# Antibody Fv substitutions against a Stentor coeruleus UBC core domain-containing protein

Target, the UBC core domain-containing protein from Stentor coeruleus: MRSRACRRLEKELVQIKRDHSSFEVIPSEDEELKWRVIFSAPEDCIYTGEKYALNFTFDDTYPVESPEVVFVGKPPVHEHVYSNGFICLSSLHSGWRPSFTVASTVLSIISMLASAKNKKKPKDDKEVVRTTKGQRSKDQSWEFHDETC

Starting Fv, numbered sequentially along each chain: VH: DVQLQESGPSLVKPSQTLSLTCSVTGDPRLIKYASWIRKFPGNRLEYMGYVDHINGKNYNPSLKSRISITRDTSKNQYYLDLNSVTTEDTATYYCANKNMSYWGQGTLVTVSA VL: DIVLTQSPATLSVTPGNSVSLSCRASQSIDLALHWYQQKSHESPRLLIKAADILESGIPSRFSGSGSGTDFTLSINSVETEDFGMYFCQQRYGSVLTFGGGTKLEIK

Predicted starting complex, target first:
């Protein structure tokens, strides 16, 4: 029997393909509970014309617990996005609700980018990147549980 | 494979600061942050808070004015400071990982004059 | 805070019999309930995640059920190693809370 997390993600994938065709969702061939999501920056913002990639990592308690979500490749320069790809959004951590989805998460990130006025890193970027050295590799597990930035 | 172990004083006087260390050994990829939990006499468990890998913090509001949780990732250590303790803070203190699938052995701290 | 009420406070059982432990939440917590076991002089041990998911390494005689406000931990054919305290924990709110515990003891 497939796990609850797997069945939920199968349903979400169908819904994303139907309702959010602009998102390119690439489930991992090697790992059942890992997705890459590629999206375009919104129009009329300081990131317009850029494409970004997110790695989502789920565990078997999804959607009770939030997914781990990190930018991969070149992350946007944003005051809530660390240069190693970590994302400071409460909805990924203490504000997570089981009714949230991959799609709603990508839309929240898009909204965050759309509202930015300047390209600025978080004030503690160097400290966080230094203390999480090595966690940007593709073979490591990430956890993004922070209360706020 | 990972292990957590609490260390610190077993006896603290009222009004002092209780300071504990959680040391993590084994694969650091299995422990991204530590939570602190305490068990009072009479078997009541209380979540205290955590600090995560990007210095995000979550504290139980009942402790928010007295508690500080910090970390040193170069030493794989997490720290609990609880200010202005009273005898009501006598408990066994545990650290655990995010999903609480790994727990330290616990350390009993008695607050007594 | 979300209050978890466990019942009964103490449950006496003869090894080999089956038991059920109750946890009731003061508001809906969806499936966000974990179950822990704590034996004397030991640390808590995670048994059940998200209401009904068995943690790796936990014997299959343990199972969980429920959603919303009412949750149950079941132990089929209790073994002598199962005696001890059992706690539920909600992970729905930003402040995690535990139930008061059920003591499982030999009859």
């Amino acid at each position: 029997m497939r796990s609850r997390a797997c069945r939920r993600l199968e349903k979400e994938l169908v819904q994303i393909k139907r309702d959010h065709s602009s998102f390119e969702v690439i489930p991992s061939e090697d790992e059942e509970l890992k997705w890459r999501v590629i999206f375009s920056a919104p129009e009329d913002c300081i990131y317009t014309g850029e494409k970004y990639a997110l790695n989502f990592t789920f565990d078997d308690t999804y959607p009770v617990e939030s997914p781990e979500v990190v930018f991969v490749g070149k992350p946007p320069v944003h005051e809530h996005v660390y240069s190693n790809g970590f994302i400071c959004l409460s909805s990924l951590h203490s504000g997570w609700r089981p009714s949230f989805t991959v799609a709603s998460t990508v839309l929240s990130i898009i909204s965050m980018l759309a509202s930015a006025k300047n390209k600025k890193k978080p004030k503690d970027d160097k400290e966080v990147v230094r203390t999480t050295k090595g966690q940007r590799s593709k073979d490591q597990s990430w956890e993004f549980h922070d209360e706020t930035c | 494979d990972v292990q957590l172990q609490e260390s610190g004083p077993s006896l603290v006087k009222p009004s002092q600061t209780l300071s504990l260390t959680c040391s993590v050994t084994g694969d650091p990829r299995l422990i991204k942050y530590a939570s602190w939990i305490r068990k009072f006499p009479g078997n009541r468990l209380e979540y205290m808070g955590y600090v995560d890998h990007i210095n995000g913090k979550n504290y139980n509001p009942s402790l928010k004015s007295r508690i500080s949780i910090t970390r040193d990732t170069s030493k794989n250590q997490y720290y609990l400071d609880l200010n202005s303790v009273t005898t009501e803070d006598t408990a066994t203190y545990y650290c655990a990982n995010k999903n609480m699938s790994y727990w330290g052995q616990g350390t009993l701290v008695t607050v007594s004059a | 805070d979300i209050v978890l009420t466990q019942s009964p406070a103490t449950l006496s059982v003869t090894p080999g019999n089956s038991v059920s432990l109750s946890c009731r939440a003061s508001q809906s917590i969806d499936l966000a309930l974990h179950w822990y076991q704590q034996k004397s002089h030991e640390s808590p041990r995670l048994l059940i995640k998200a209401a009904d998911i068995l943690e790796s390494g936990i014997p299959s005689r343990f199972s969980g059920s429920g959603s919303g406000t009412d949750f149950t931990l079941s132990i089929n054919s209790v073994e002598t190693e199962d005696f001890g305290m059992y706690f539920c924990q909600q992970r729905y709110g930003s402040v995690l809370t535990f139930g008061g515990g059920t003591k499982l003891e030999i009859k």

All structures and effects on binding described here were predicted by computation, and none was measured.

1. The first mutant was light-chain L31D + I53R. Leu31, in CDR-L1, rested against Arg4 on a target helix, while Ile53, in CDR-L2, touched both that arginine and target Asp60. The mutant scored below the starting design, which remained the template. Its placement on the target was too uncertain to assign contacts. The new charges looked complementary to the nearby target residues, but giving up hydrophobic contact with the arginine's aliphatic stem may have cost more than they offered.

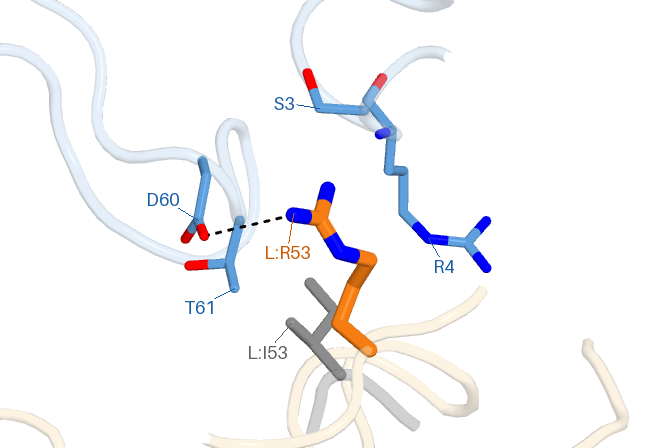
Light-chain I53R near target Ser3, Arg4, Asp60 and Thr61, with the old side chain gray, the new one orange and target residues blue. Here and below, any dashes link polar atoms that lie close in one sampled model; some don't hold up in repeat predictions, and the text doesn't count them.

2. Heavy-chain D52Y + light-chain I53F introduced aromatic rings into CDR-H2 and CDR-L2. Asp52 had no consistent contact with the target, whereas Ile53 lay against target Arg4 and Asp60. This pair also scored below the template, and no reliable binding geometry emerged. Ile53 had now been replaced in both losing mutants, which suggested a preference for its compact shape, although neither mutant changed it alone.

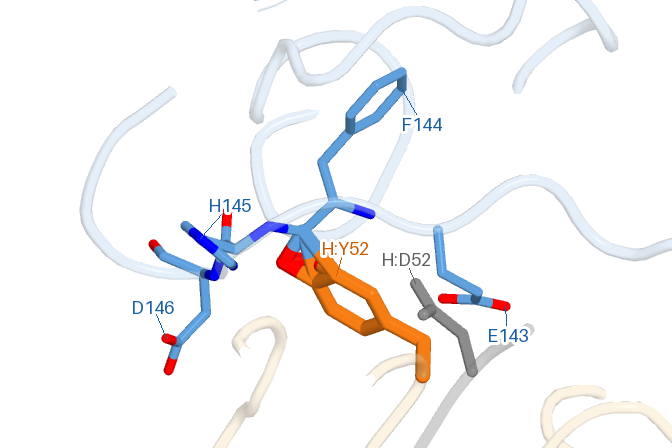
Heavy-chain D52Y beside target Glu143, Phe144, His145 and Asp146.

3. Light-chain K49W replaced a framework lysine just before CDR-L2 that formed a salt bridge with target Asp60 and leaned on the neighboring Thr61. The score fell below the template's, and the model could not settle on a placement. Tryptophan cannot supply the positive charge, and its rigid ring probably suited this acidic loop less well than a slender, flexible lysine.

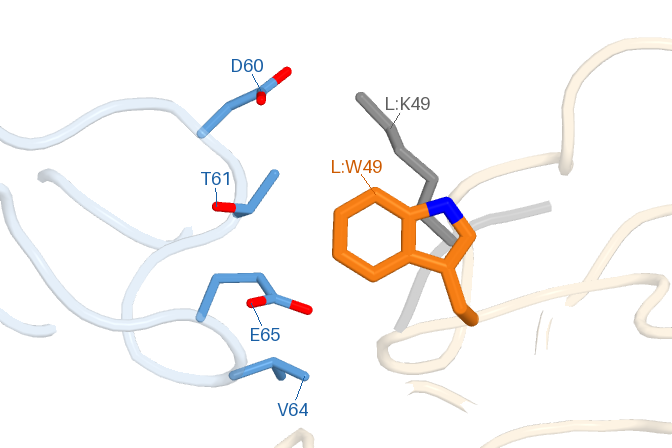
Light-chain K49W with target Asp60, Thr61, Val64 and Glu65.

4. Heavy-chain K57I + N58R changed adjacent residues in CDR-H2. Lys57 only grazed target Glu147, and Asn58 made no persistent contact. The mutant came in below the template, without a dependable model of the complex. Moving the positive charge along by one residue might have weakened an attraction to the target's acidic tail, but such sparse contacts did not explain the loss.

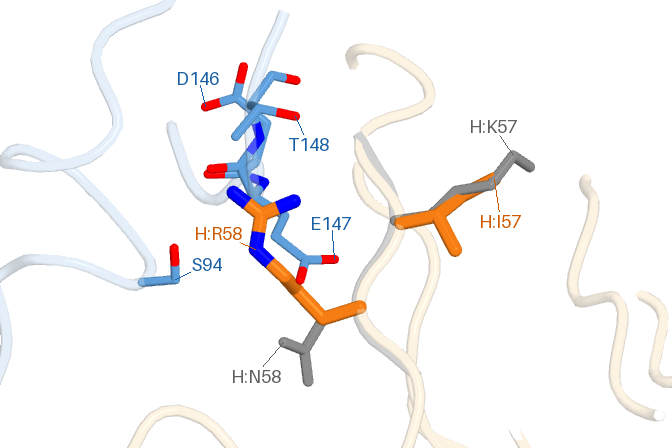
Heavy-chain K57I + N58R, laid onto the template's pose, near target Ser94, Asp146, Glu147 and Thr148.

5. In heavy-chain R29F + light-chain A32V, the CDR-H1 arginine had only brushed target Gln140, while the CDR-L1 alanine sat against target Val64. The template again scored above the mutant, whose orientation was unresolved. A branched valine may have crowded a spot where a methyl group already reached the target, though the loss of the arginine could equally have been responsible.

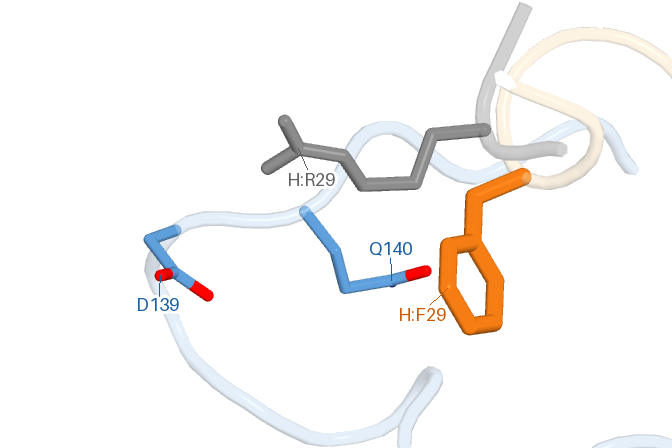
Heavy-chain R29F, superimposed on the template's pose, beside target Asp139 and Gln140.

6. Light-chain D52E lengthened by one methylene the CDR-L2 side chain that formed a salt bridge with target Arg4. It scored below the template, and its contacts could not be read with confidence. Since the charge was unchanged and nothing else was substituted, geometry was the likely cause. The shorter aspartate presumably held its carboxylate at a better distance from the arginine, with less flexibility to lose.

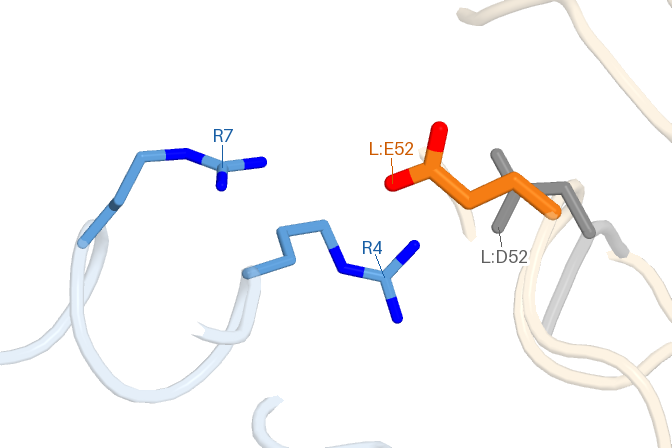
Light-chain D52E next to target Arg4 and Arg7.

7. Heavy-chain Y59A + light-chain D30N involved two peripheral residues. Tyr59, in CDR-H2, had no steady contact with the target, and Asp30, in CDR-L1, made only glancing contact with target Pro98. The result was a score below the template and an uncertain docking. Direct contacts offered little explanation, but removing the tyrosine ring or the aspartate's charge might have disturbed the antibody's own loops.

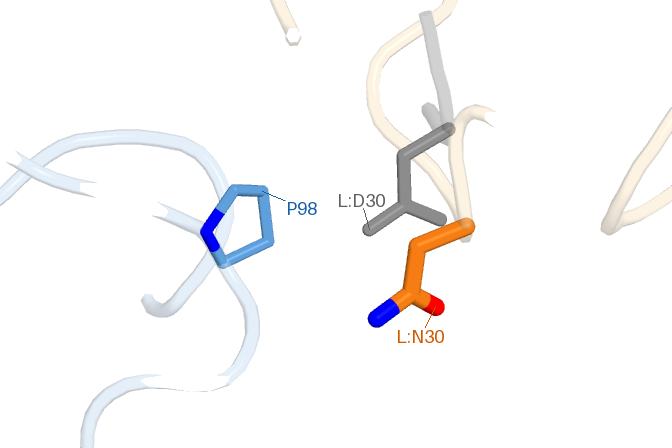
Light-chain D30N near target Pro98.

8. Light-chain R91Y exchanged the CDR-L3 arginine that was paired with target Glu65 in a salt bridge. This mutant scored below the template and had no well-defined position on the target. A tyrosine can donate a hydrogen bond to a carboxylate but cannot balance its charge, so the lost ion pair was the simplest explanation.

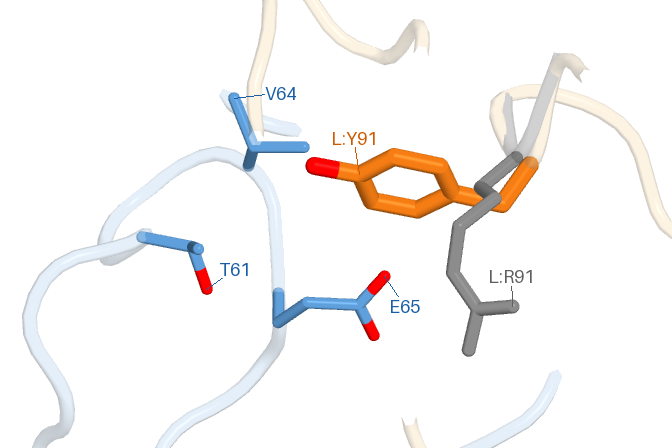
Light-chain R91Y, placed on the template's pose, with target Thr61, Val64 and Glu65.

9. Heavy-chain H53F altered a CDR-H2 histidine that lay against target Phe86 and Glu143. With phenylalanine there, the score dropped below the template's, and no trustworthy arrangement of the complex was found. Although phenylalanine might have stacked with target Phe86, it is larger and lacks the ring nitrogens of histidine. The site's mix of aromatic and polar surface probably favored the smaller, polar ring.

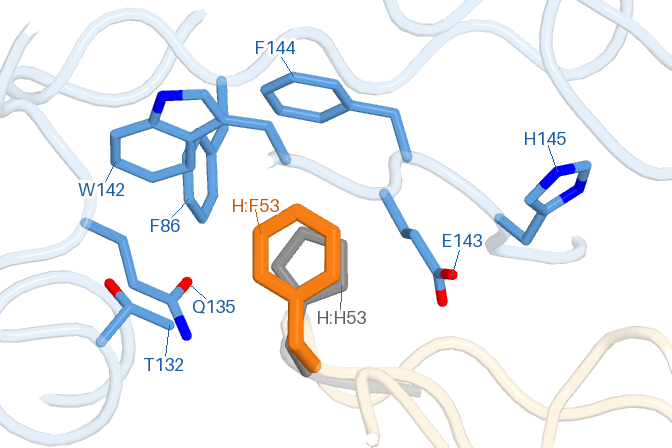
Heavy-chain H53F, overlaid on the template's pose, among target Phe86, Thr132, Gln135, Trp142, Glu143, Phe144 and His145.

10. Heavy-chain Y59L + light-chain K49R revisited the tyrosine that had no regular target contact and the lysine that met target Asp60 and Thr61. The combination scored below the template, leaving the binding mode in doubt. Arginine kept the positive charge, so either its broader head fitted poorly or the heavy-chain substitution did the damage. Taken with K49W, this was consistent with a preference for lysine without establishing it.

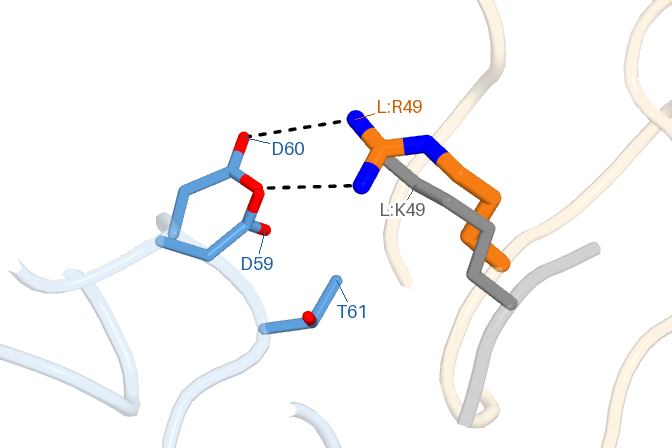
Light-chain K49R beside target Asp59, Asp60 and Thr61.

11. Heavy-chain D52K reversed the charge of a CDR-H2 residue that had no stable contact with the target. Its score was below that of the template, and the prediction gave no firm placement. The acidic residues in the target's tail evidently did not make lysine an advantage. As with the earlier tyrosine, a larger side chain may have disrupted a loop shaped around a short polar residue.

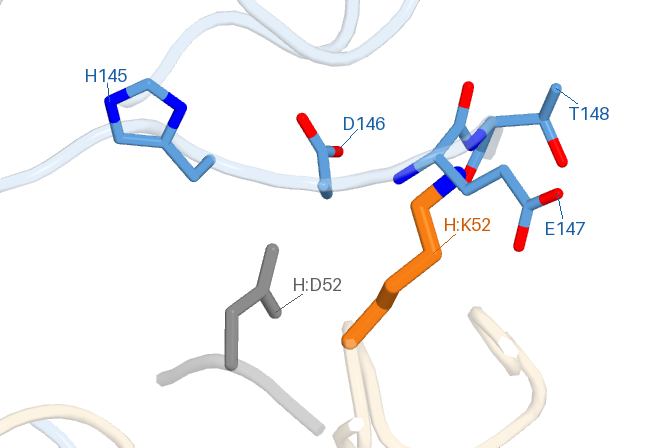
Heavy-chain D52K, set on the template's pose, near target His145, Asp146, Glu147 and Thr148.

12. Heavy-chain Y59I + light-chain L31I put isoleucine in place of both the noncontacting CDR-H2 tyrosine and the CDR-L1 leucine that touched target Arg4. The mutant scored below the template, with too little certainty in the model to trace new contacts. Branching closer to the backbone may have spoiled the fit against the arginine. However, every mutant lacking heavy-chain Tyr59 had lost ground, so that substitution was an equally plausible cause.

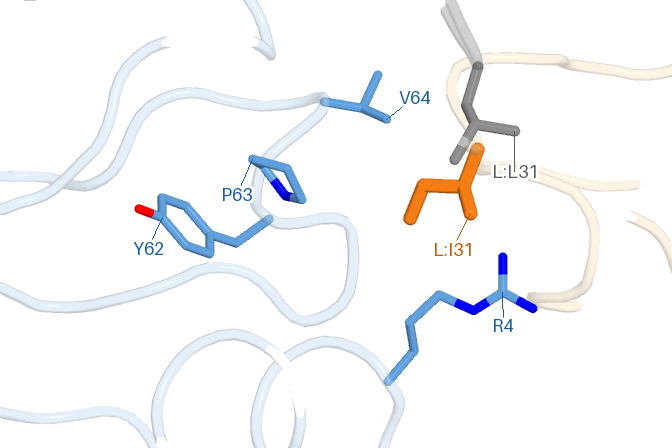
Light-chain L31I with target Arg4, Tyr62, Pro63 and Val64.

13. Light-chain L31Y changed only the leucine lying against target Arg4. It scored above the template and became the new template. Tyr31 kept the contact with the same arginine. A flat aromatic ring can lie along an arginine's stem and engage its guanidinium group in a cation–π interaction, which could account for the predicted gain. Neither aspartate nor isoleucine, each tried here alongside another substitution, offered such a surface.

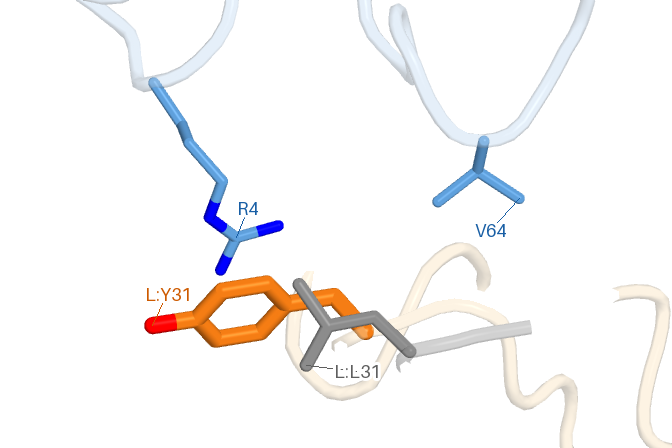
Light-chain L31Y next to target Arg4 and Val64.

14. Heavy-chain D52N + light-chain G93F was made on the template carrying light-chain Tyr31. In that model, heavy-chain Asp52 just reached target Glu143 and Phe144, and Gly93 in CDR-L3 had no lasting target contact. The mutant scored far above the template, and both substitutions were kept. The Fv shifted on the target, with Phe93 lying against target Arg97 and Asn52 lightly touching target His93. Elsewhere, heavy-chain Asn55 gained a hydrogen bond to target Asp124, heavy-chain Thr73 met target Thr131, and light-chain Ser94 formed a hydrogen bond to the backbone of the target's own Ser94. Phe93 plausibly supplied another favorable pairing of a ring with an arginine. Asparagine, unlike tyrosine or lysine, preserved the size of the aspartate, and it removed a negative charge near target Glu143. Neither substitution was tested alone, so the gain could not be apportioned between them.

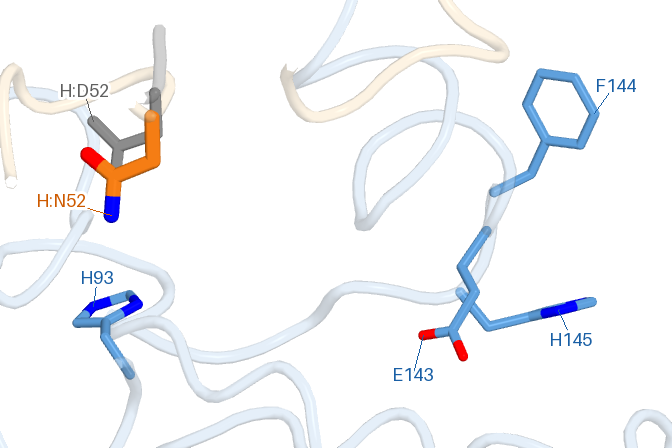
Heavy-chain D52N with target His93, Glu143, Phe144 and His145.

The best design overall carried heavy-chain D52N and light-chain L31Y + G93F. It scored far above the starting Fv, although its interface was predicted with only moderate confidence.

Final Fv: VH: DVQLQESGPSLVKPSQTLSLTCSVTGDPRLIKYASWIRKFPGNRLEYMGYVNHINGKNYNPSLKSRISITRDTSKNQYYLDLNSVTTEDTATYYCANKNMSYWGQGTLVTVSA VL: DIVLTQSPATLSVTPGNSVSLSCRASQSIDYALHWYQQKSHESPRLLIKAADILESGIPSRFSGSGSGTDFTLSINSVETEDFGMYFCQQRYFSVLTFGGGTKLEIK

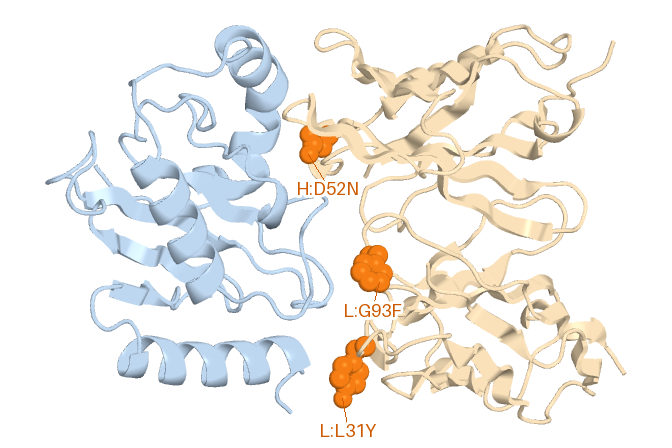
The whole final complex, with the target pale blue, the Fv pale orange and side chains that differ from the start shown as orange spheres.

On this target, the predictions favored a light chain that combined closely fitted ion pairs with aromatic rings set against arginines. The ion pairs joined light-chain Lys49 to target Asp60, Asp52 to target Arg4, and Arg91 to target Glu65. Light-chain Tyr31 against target Arg4 was the one gain isolated by a single substitution, while Phe93 against target Arg97 belonged to the pair with the largest gain. Around them, compact light-chain residues fitted the target, with Ala32 on Val64 and Ala50 and Ile53 on Thr61, and light-chain Tyr92 covered target Pro98.

In the heavy chain, the favored model placed the polar ring of His53 against target Phe86 and Thr132, and the hydrophobic Ile54 against target Tyr82, Phe86, Cys88 and His93. A short, neutral asparagine occupied heavy-chain position 52. Heavy-chain Asn55 bonded to target Asp124 and Lys32 paired with target Glu68, though neither these residues nor Ile54 were varied.

The predictions argued against replacing the light chain's salt-bridging residues with aromatics, lengthening light-chain Asp52, putting phenylalanine at heavy-chain 53, or placing long or bulky side chains at heavy-chain 52. More tentatively, because they were changed only in pairs, they favored leaving heavy-chain Tyr59 and light-chain Ala32 and Ile53 as they were.